Client: My target is a bacterial anti-sigma factor antagonist: MNITSTLCNELAVVALEGDVDLRCSPALRKELLERTFERRDIVVDLSGVGYIDSSGIAGLVEAYQGARDNGTRFLLAAPSEPVLRVLRLARLDRVFTIVDSVEPLAAASPGEPLS

My starting design is a 70-residue minibinder: SDMYEILEDLLEVGVAKIKEADPKLAEIAERLLEEADRELEKNRNDRRKLYDIVMDLFKKLFEEYRRAHQ

Co-folded model of the target and the binder:
Amino acid sequence: MNITSTLCNELAVVALEGDVDLRCSPALRKELLERTFERRDIVVDLSGVGYIDSSGIAGLVEAYQGARDNGTRFLLAAPSEPVLRVLRLARLDRVFTIVDSVEPLAAASPGEPLS
Amino acid sequence: SDMYEILEDLLEVGVAKIKEADPKLAEIAERLLEEADRELEKNRNDRRKLYDIVMDLFKKLFEEYRRAHQ
Repeated sequence: MNITSTLCNELAVVALEGDVDLRCSPALRKELLERTFERRDIVVDLSGVGYIDSSGIAGLVEAYQGARDNGTRFLLAAPSEPVLRVLRLARLDRVFTIVDSVEPLAAASPGEPLS
Repeated sequence: SDMYEILEDLLEVGVAKIKEADPKLAEIAERLLEEADRELEKNRNDRRKLYDIVMDLFKKLFEEYRRAHQ
């Protein structure tokens, strides 16, 4: 699994590529906690994730709670159907804000409107 | 929902999937879940500890899987 973190107009975009399992879940958790310590709005881009297990989801839950404490936003973007099904089984589709893609969030900056 | 309640549900789902995938692990997985549930309740106001408890459960399940398939 690869983690790419970028800052887009104060929004931390954390893009994941590959499967999220016990081996790599601590790295994801560390990345997300650092963004919450910075009090950033966070979107986790799941478009490159085919599988996530409970260890990975626990890290997302922890970051979500940290964002709640900060009063910052925490969103999941572009989960595949298998990932979305796991979230629904754990009733997390009602906890997380889930969006179809990162693009509208990045485009919502005060900078550049569409031409 | 607080983190304790969320993780409790998450553990039940995760253990259920492990029991489906490898029925030989069902008894040990259930025991480990019961232990983890008690630890979660004891530490419900400490998010770092709650995360650690979940990770410890899945590490133990992984080690039992390796042992069963040596």

How does it sit?

Consultant: Its first and third helices lie against a mostly helical patch. From helix 1, M3, I6, L7, L10 and V13 cover a largely nonpolar surface that includes target I57, A58, V61 and L92. From helix 3, R47 pairs with target D69, while Y51, M55 and F58 reach target R29, L22 and S54, respectively. All structures and binding effects here are computed from modelled interfaces, not measured.

Client: What does L10F/R47H do to the binder?

Consultant: It is predicted to be harmful. L10 originally rests on target S54, I57 and A58, and R47 meets target Q65 and D69. The mutant has no reliable placement, so I cannot separate the extra bulk at 10 from the reduced charge at 47.

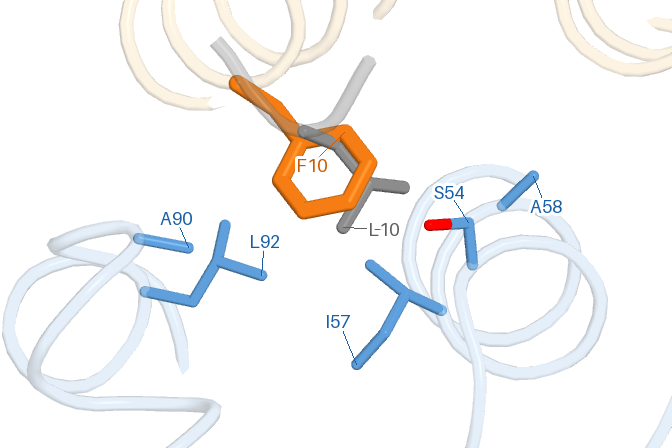
L10F is shown near target S54, I57 and A58, with the old side chain gray, the new one orange and target residues blue. Each close-up shows one of several predicted models, with close polar atoms joined by dashes; some don't hold up in repeat predictions, and the text doesn't count them.

Client: And R47L alone?

Consultant: That is expected to hurt. Leucine cannot keep the salt bridge to target D69, which may matter in this background, though the mutant's binding arrangement is uncertain.

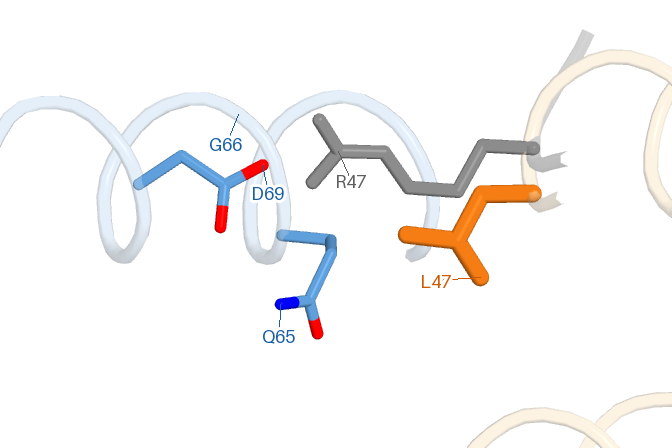
R47L is shown with target Q65, G66 and D69.

Client: How about K17H?

Consultant: It is predicted to be harmless, with no real gain. On helix 1, lysine only grazes target V86 and L89, and histidine just brushes L89, so little seems at stake. The start remains the incumbent, the best design so far.

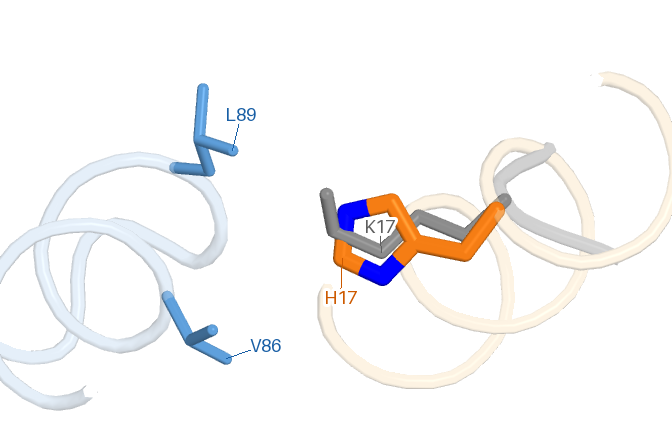
K17H appears beside target V86 and L89.

Client: What happens with I6Y/R48Y?

Consultant: The pair is expected to hurt badly. I6 nestles against target V61, L92 and V95, where tyrosine may be too large. Replacing R48 removes a positive charge near target R29, but no dependable complex emerges to show either mutation's effect.

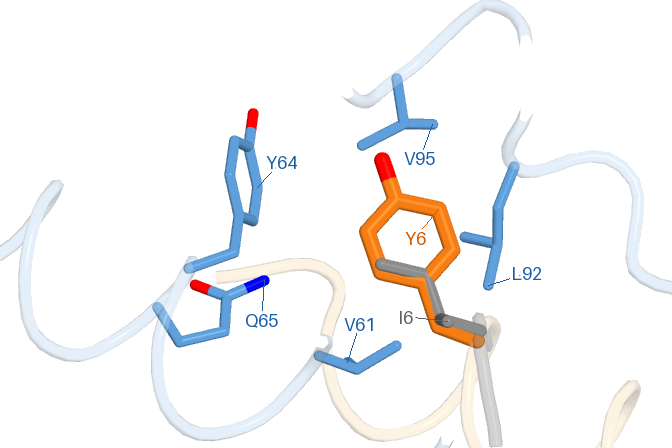
I6Y is shown among target V61, L92 and V95.

Client: And L7V/G14N?

Consultant: This mutant is predicted to be very harmful. L7 lies against target A58 and V61, while G14, also on helix 1, skims target S54. Valine could fall short, or asparagine could crowd the surface, but the model cannot place the mutant with confidence.

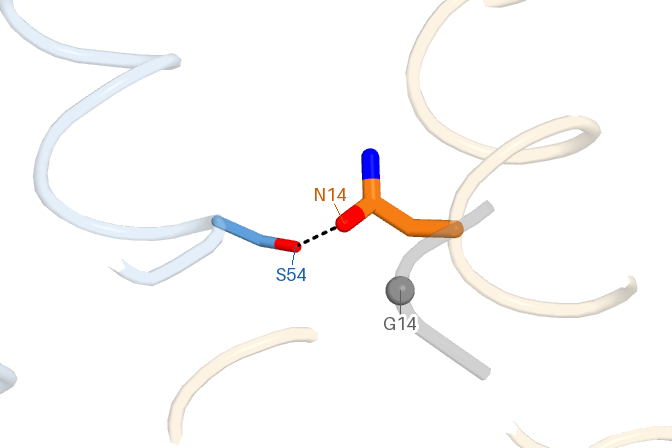
G14N appears with target S54.

Client: What about I6V/L7I?

Consultant: It is expected to hurt a great deal. Both original residues touch target V61, and the mutant finds no convincing fit. The replacements are still hydrophobic, which suggests that length and branching matter here too.

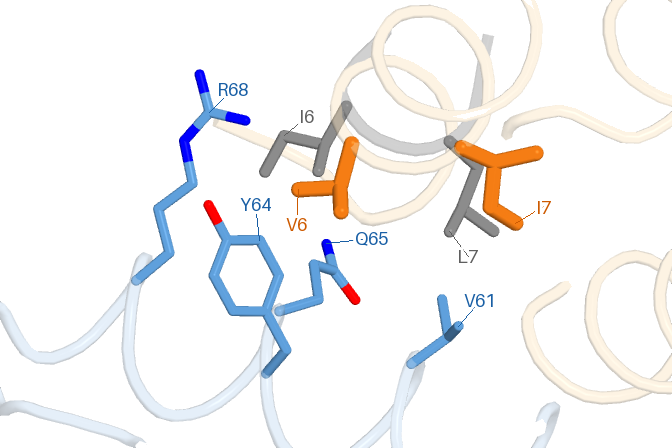
I6V/L7I is shown near target V61, Y64, Q65 and R68, with the old binder laid onto the new pose.

Client: How does M3L fare?

Consultant: The mutation is predicted to be harmful. Methionine lies along target E62 and Q65. Its flexible, unbranched chain may follow them better than leucine can, although leucine's position is unresolved.

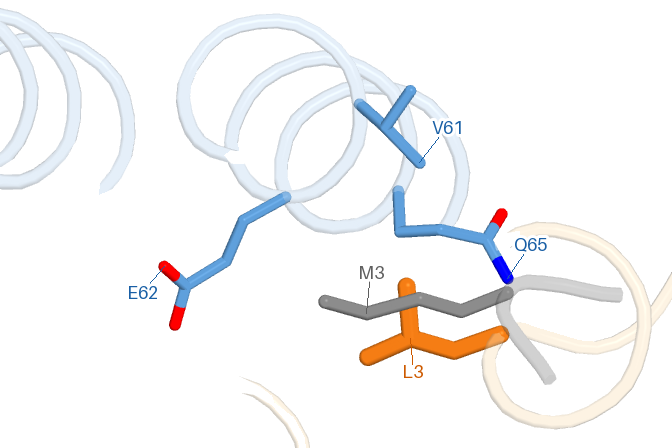
M3L appears beside target V61, E62 and Q65.

Client: What does L7Y/R47P do?

Consultant: It is predicted to be very helpful and becomes the incumbent. Y7 keeps leucine's contact with target V61 but not A58. P47 still touches target Q65 while giving up the salt bridge to D69, so that bridge is dispensable here. Elsewhere, binder M3 gains target Y64, and binder F58 gains target S55. The helices may settle more favorably, but neither mutation can take the credit alone.

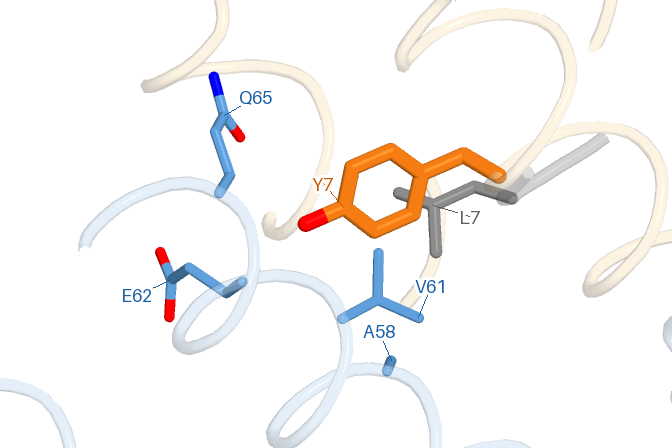
L7Y is shown with target A58, V61, E62 and Q65.

Client: From there, what about L10S/Y51I?

Consultant: That is expected to hurt severely. L10 covers target S54, I57 and A58, and Y51 spans target R29, A58, G59 and E62. Shrinking both plausibly removes much of the packing around A58, though there is no trustworthy structure to confirm it.

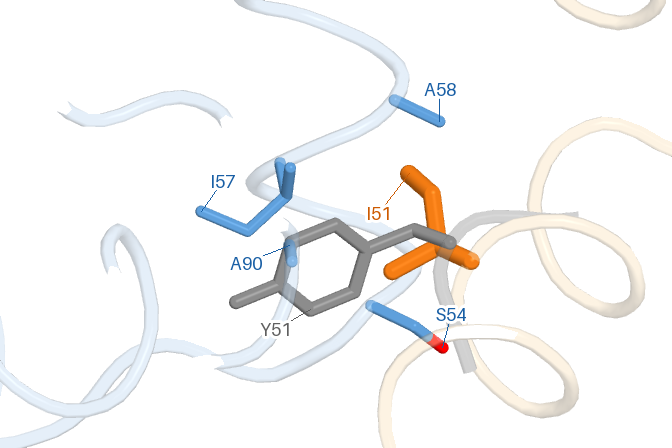
Y51I is shown with target S54, I57, A58 and A90, with the old binder overlaid on the new pose.

Client: And S1F/Y51N?

Consultant: Together they are predicted to be harmful. At the binder's tip, F1 retains a backbone hydrogen bond to target R68 and adds packing against R94 and V95. However, N51 keeps only target E62 among tyrosine's partners, and binder K59 leaves target L22. Those losses seem to outweigh the additions.

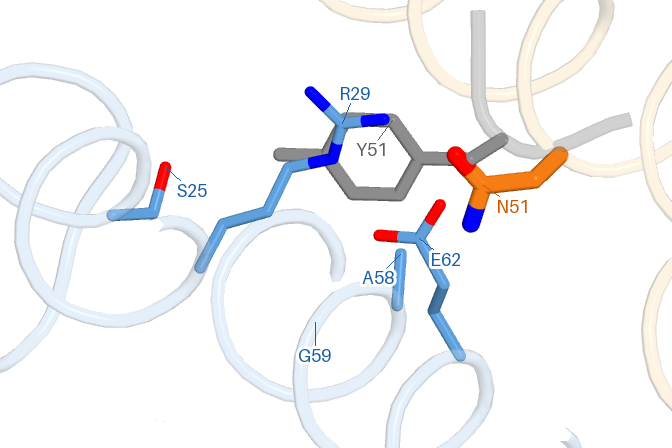
Y51N appears with target R29, A58, G59 and E62.

Client: What about Y51L/M55L?

Consultant: This mutant is expected to hurt greatly. It replaces the ring lying between target R29 and E62, along with the methionine against target S55. No clear binding mode results, and I infer that hydrophobicity alone is insufficient on this face.

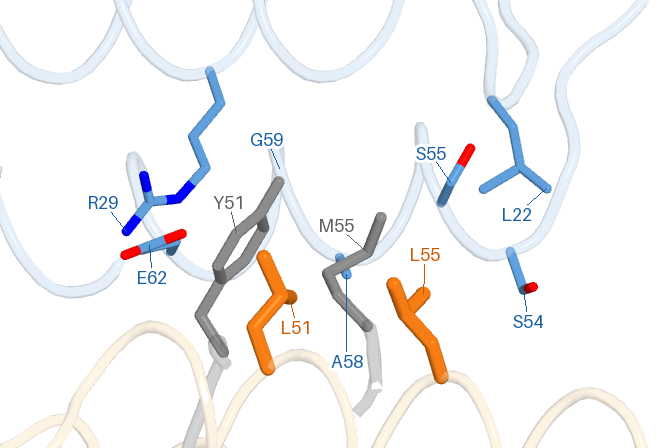
Y51L/M55L is shown near target L22, R29, S55 and E62.

Client: How does F62D compare?

Consultant: It is expected to help, and it joins the incumbent. At this helix 3 position, both phenylalanine and aspartate touch target L22, so the contacts do not explain the gain.

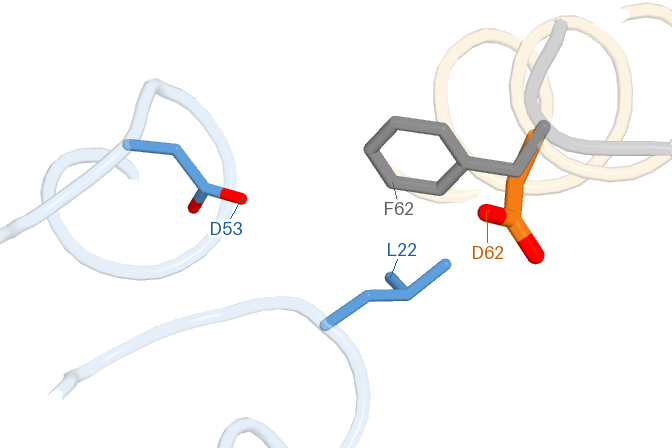
F62D appears beside target L22 and D53.

Client: What does L10N do?

Consultant: It is predicted to be highly harmful. Leucine sits on target S54, I57 and A58, whereas the mutant cannot be placed reliably. Asparagine is similar in size but polar, and burying its amide against this mostly nonpolar patch is probably costly.

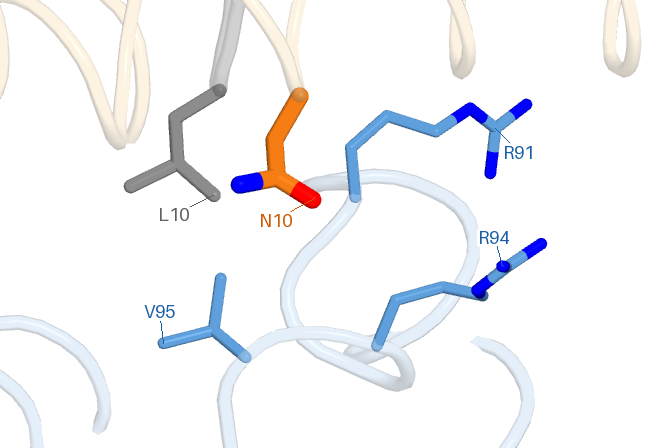
L10N is shown with target R91, R94 and V95, with the old binder superimposed on the new pose.

Client: And K17E?

Consultant: This mutation is predicted to be helpful and is carried forward. Lysine has no steady partner, while glutamate lies against target D53 and S54 and hydrogen bonds to both the backbone and side chain of S54. Binder V13 also gains target S54. These additions apparently outweigh the nearby negative charge of D53 and the loss of binder S1's hydrogen bond to target R68.

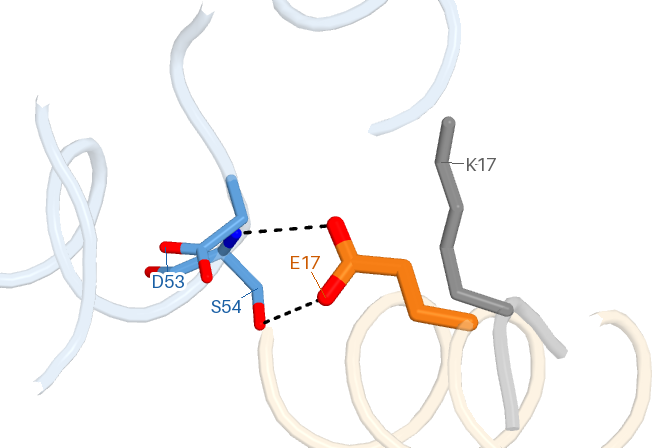
K17E appears with target D53 and S54.

Client: What about Y51N by itself?

Consultant: It is expected to hurt. Asparagine hydrogen bonds to the backbone of target A58 and still touches E62, but loses the ring's packing on R29 and A58. Binder D52 also loses its salt bridge to target R29, and binder M3 leaves target Y64. The new bond seems a poor trade for broad coverage.

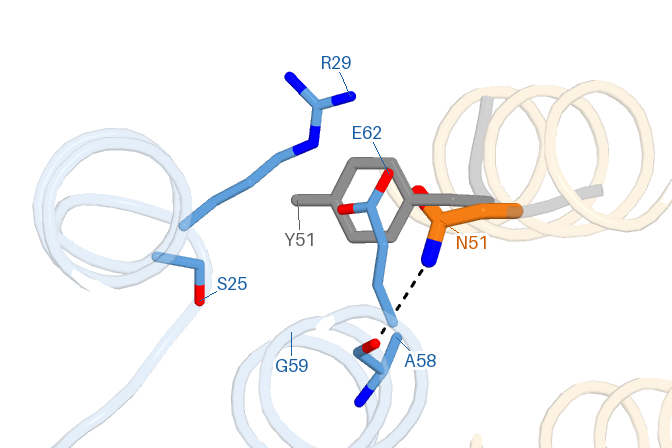
Y51N is shown among target S25, R29, A58 and E62.

Client: How about D9N?

Consultant: It is predicted to be harmless but no better, so the incumbent stays. Aspartate on helix 1 hardly reaches target A90 and R91, while asparagine hydrogen bonds to R91. At the interface's edge, that bond may merely replace one with water.

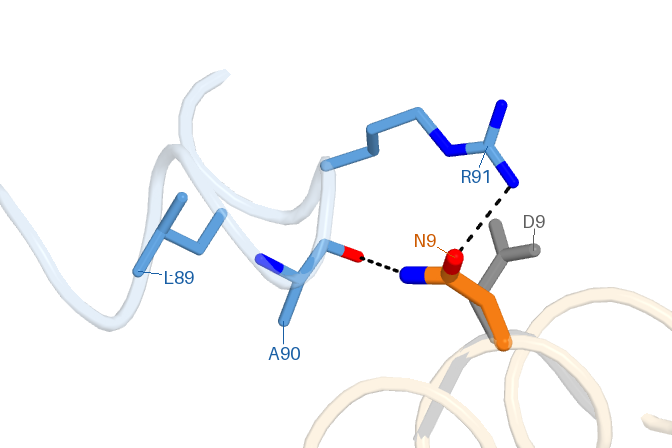
D9N appears near target L89, A90 and R91.

Client: And L10Y/E17H?

Consultant: The combination is predicted to be very harmful. In the incumbent, L10 fits against target I57, A58 and V61, and E17 bonds to target S54. Tyrosine may overfill the first site and histidine may disrupt the second, but the mutant's geometry is too uncertain to tell.

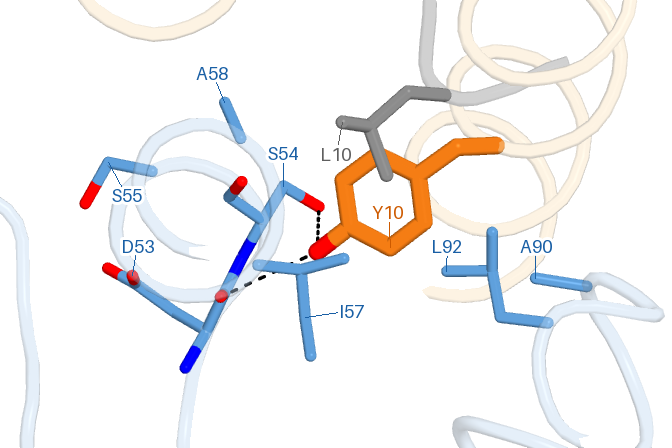
L10Y is shown with target S54, I57, A58 and L92.

Client: Which design comes out best overall?

Consultant: The one carrying L7Y/K17E/R47P/F62D, which has a confidently modelled interface and is predicted to bind far better than the start: SDMYEIYEDLLEVGVAEIKEADPKLAEIAERLLEEADRELEKNRNDPRKLYDIVMDLFKKLDEEYRRAHQ

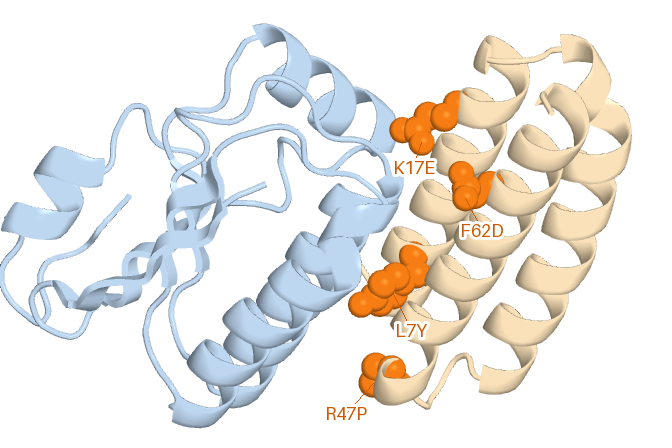
The whole complex shows the target in pale blue and the binder in pale orange, with side chains that differ from the start as orange spheres.

Client: So what does this target want from a binder?

Consultant: The predictions favor closely fitted hydrophobic side chains on helix 1: leucine at 10 over target I57, A58 and V61, isoleucine at 6 against target V61, L92 and V95, and methionine at 3 beside target Y64 and Q65. They also favor glutamate at 17 to hydrogen bond with target S54, and tyrosine at 7 together with proline at 47, both of which hydrogen bond to target Q65 in the best design, proline through its backbone.

On helix 3, they prefer tyrosine at 51 across target R29, A58 and E62, and aspartate over phenylalanine at 62. Binder D52 pairs with target R29, while M55, F58 and K59 extend the interface over target S54, S55 and L22.

They argue against making binder position 10 polar, shrinking 51 or putting leucine at 3. Larger rings at 10 and reshaped aliphatic residues at 6 and 7 also look risky, though that evidence comes only from paired mutations.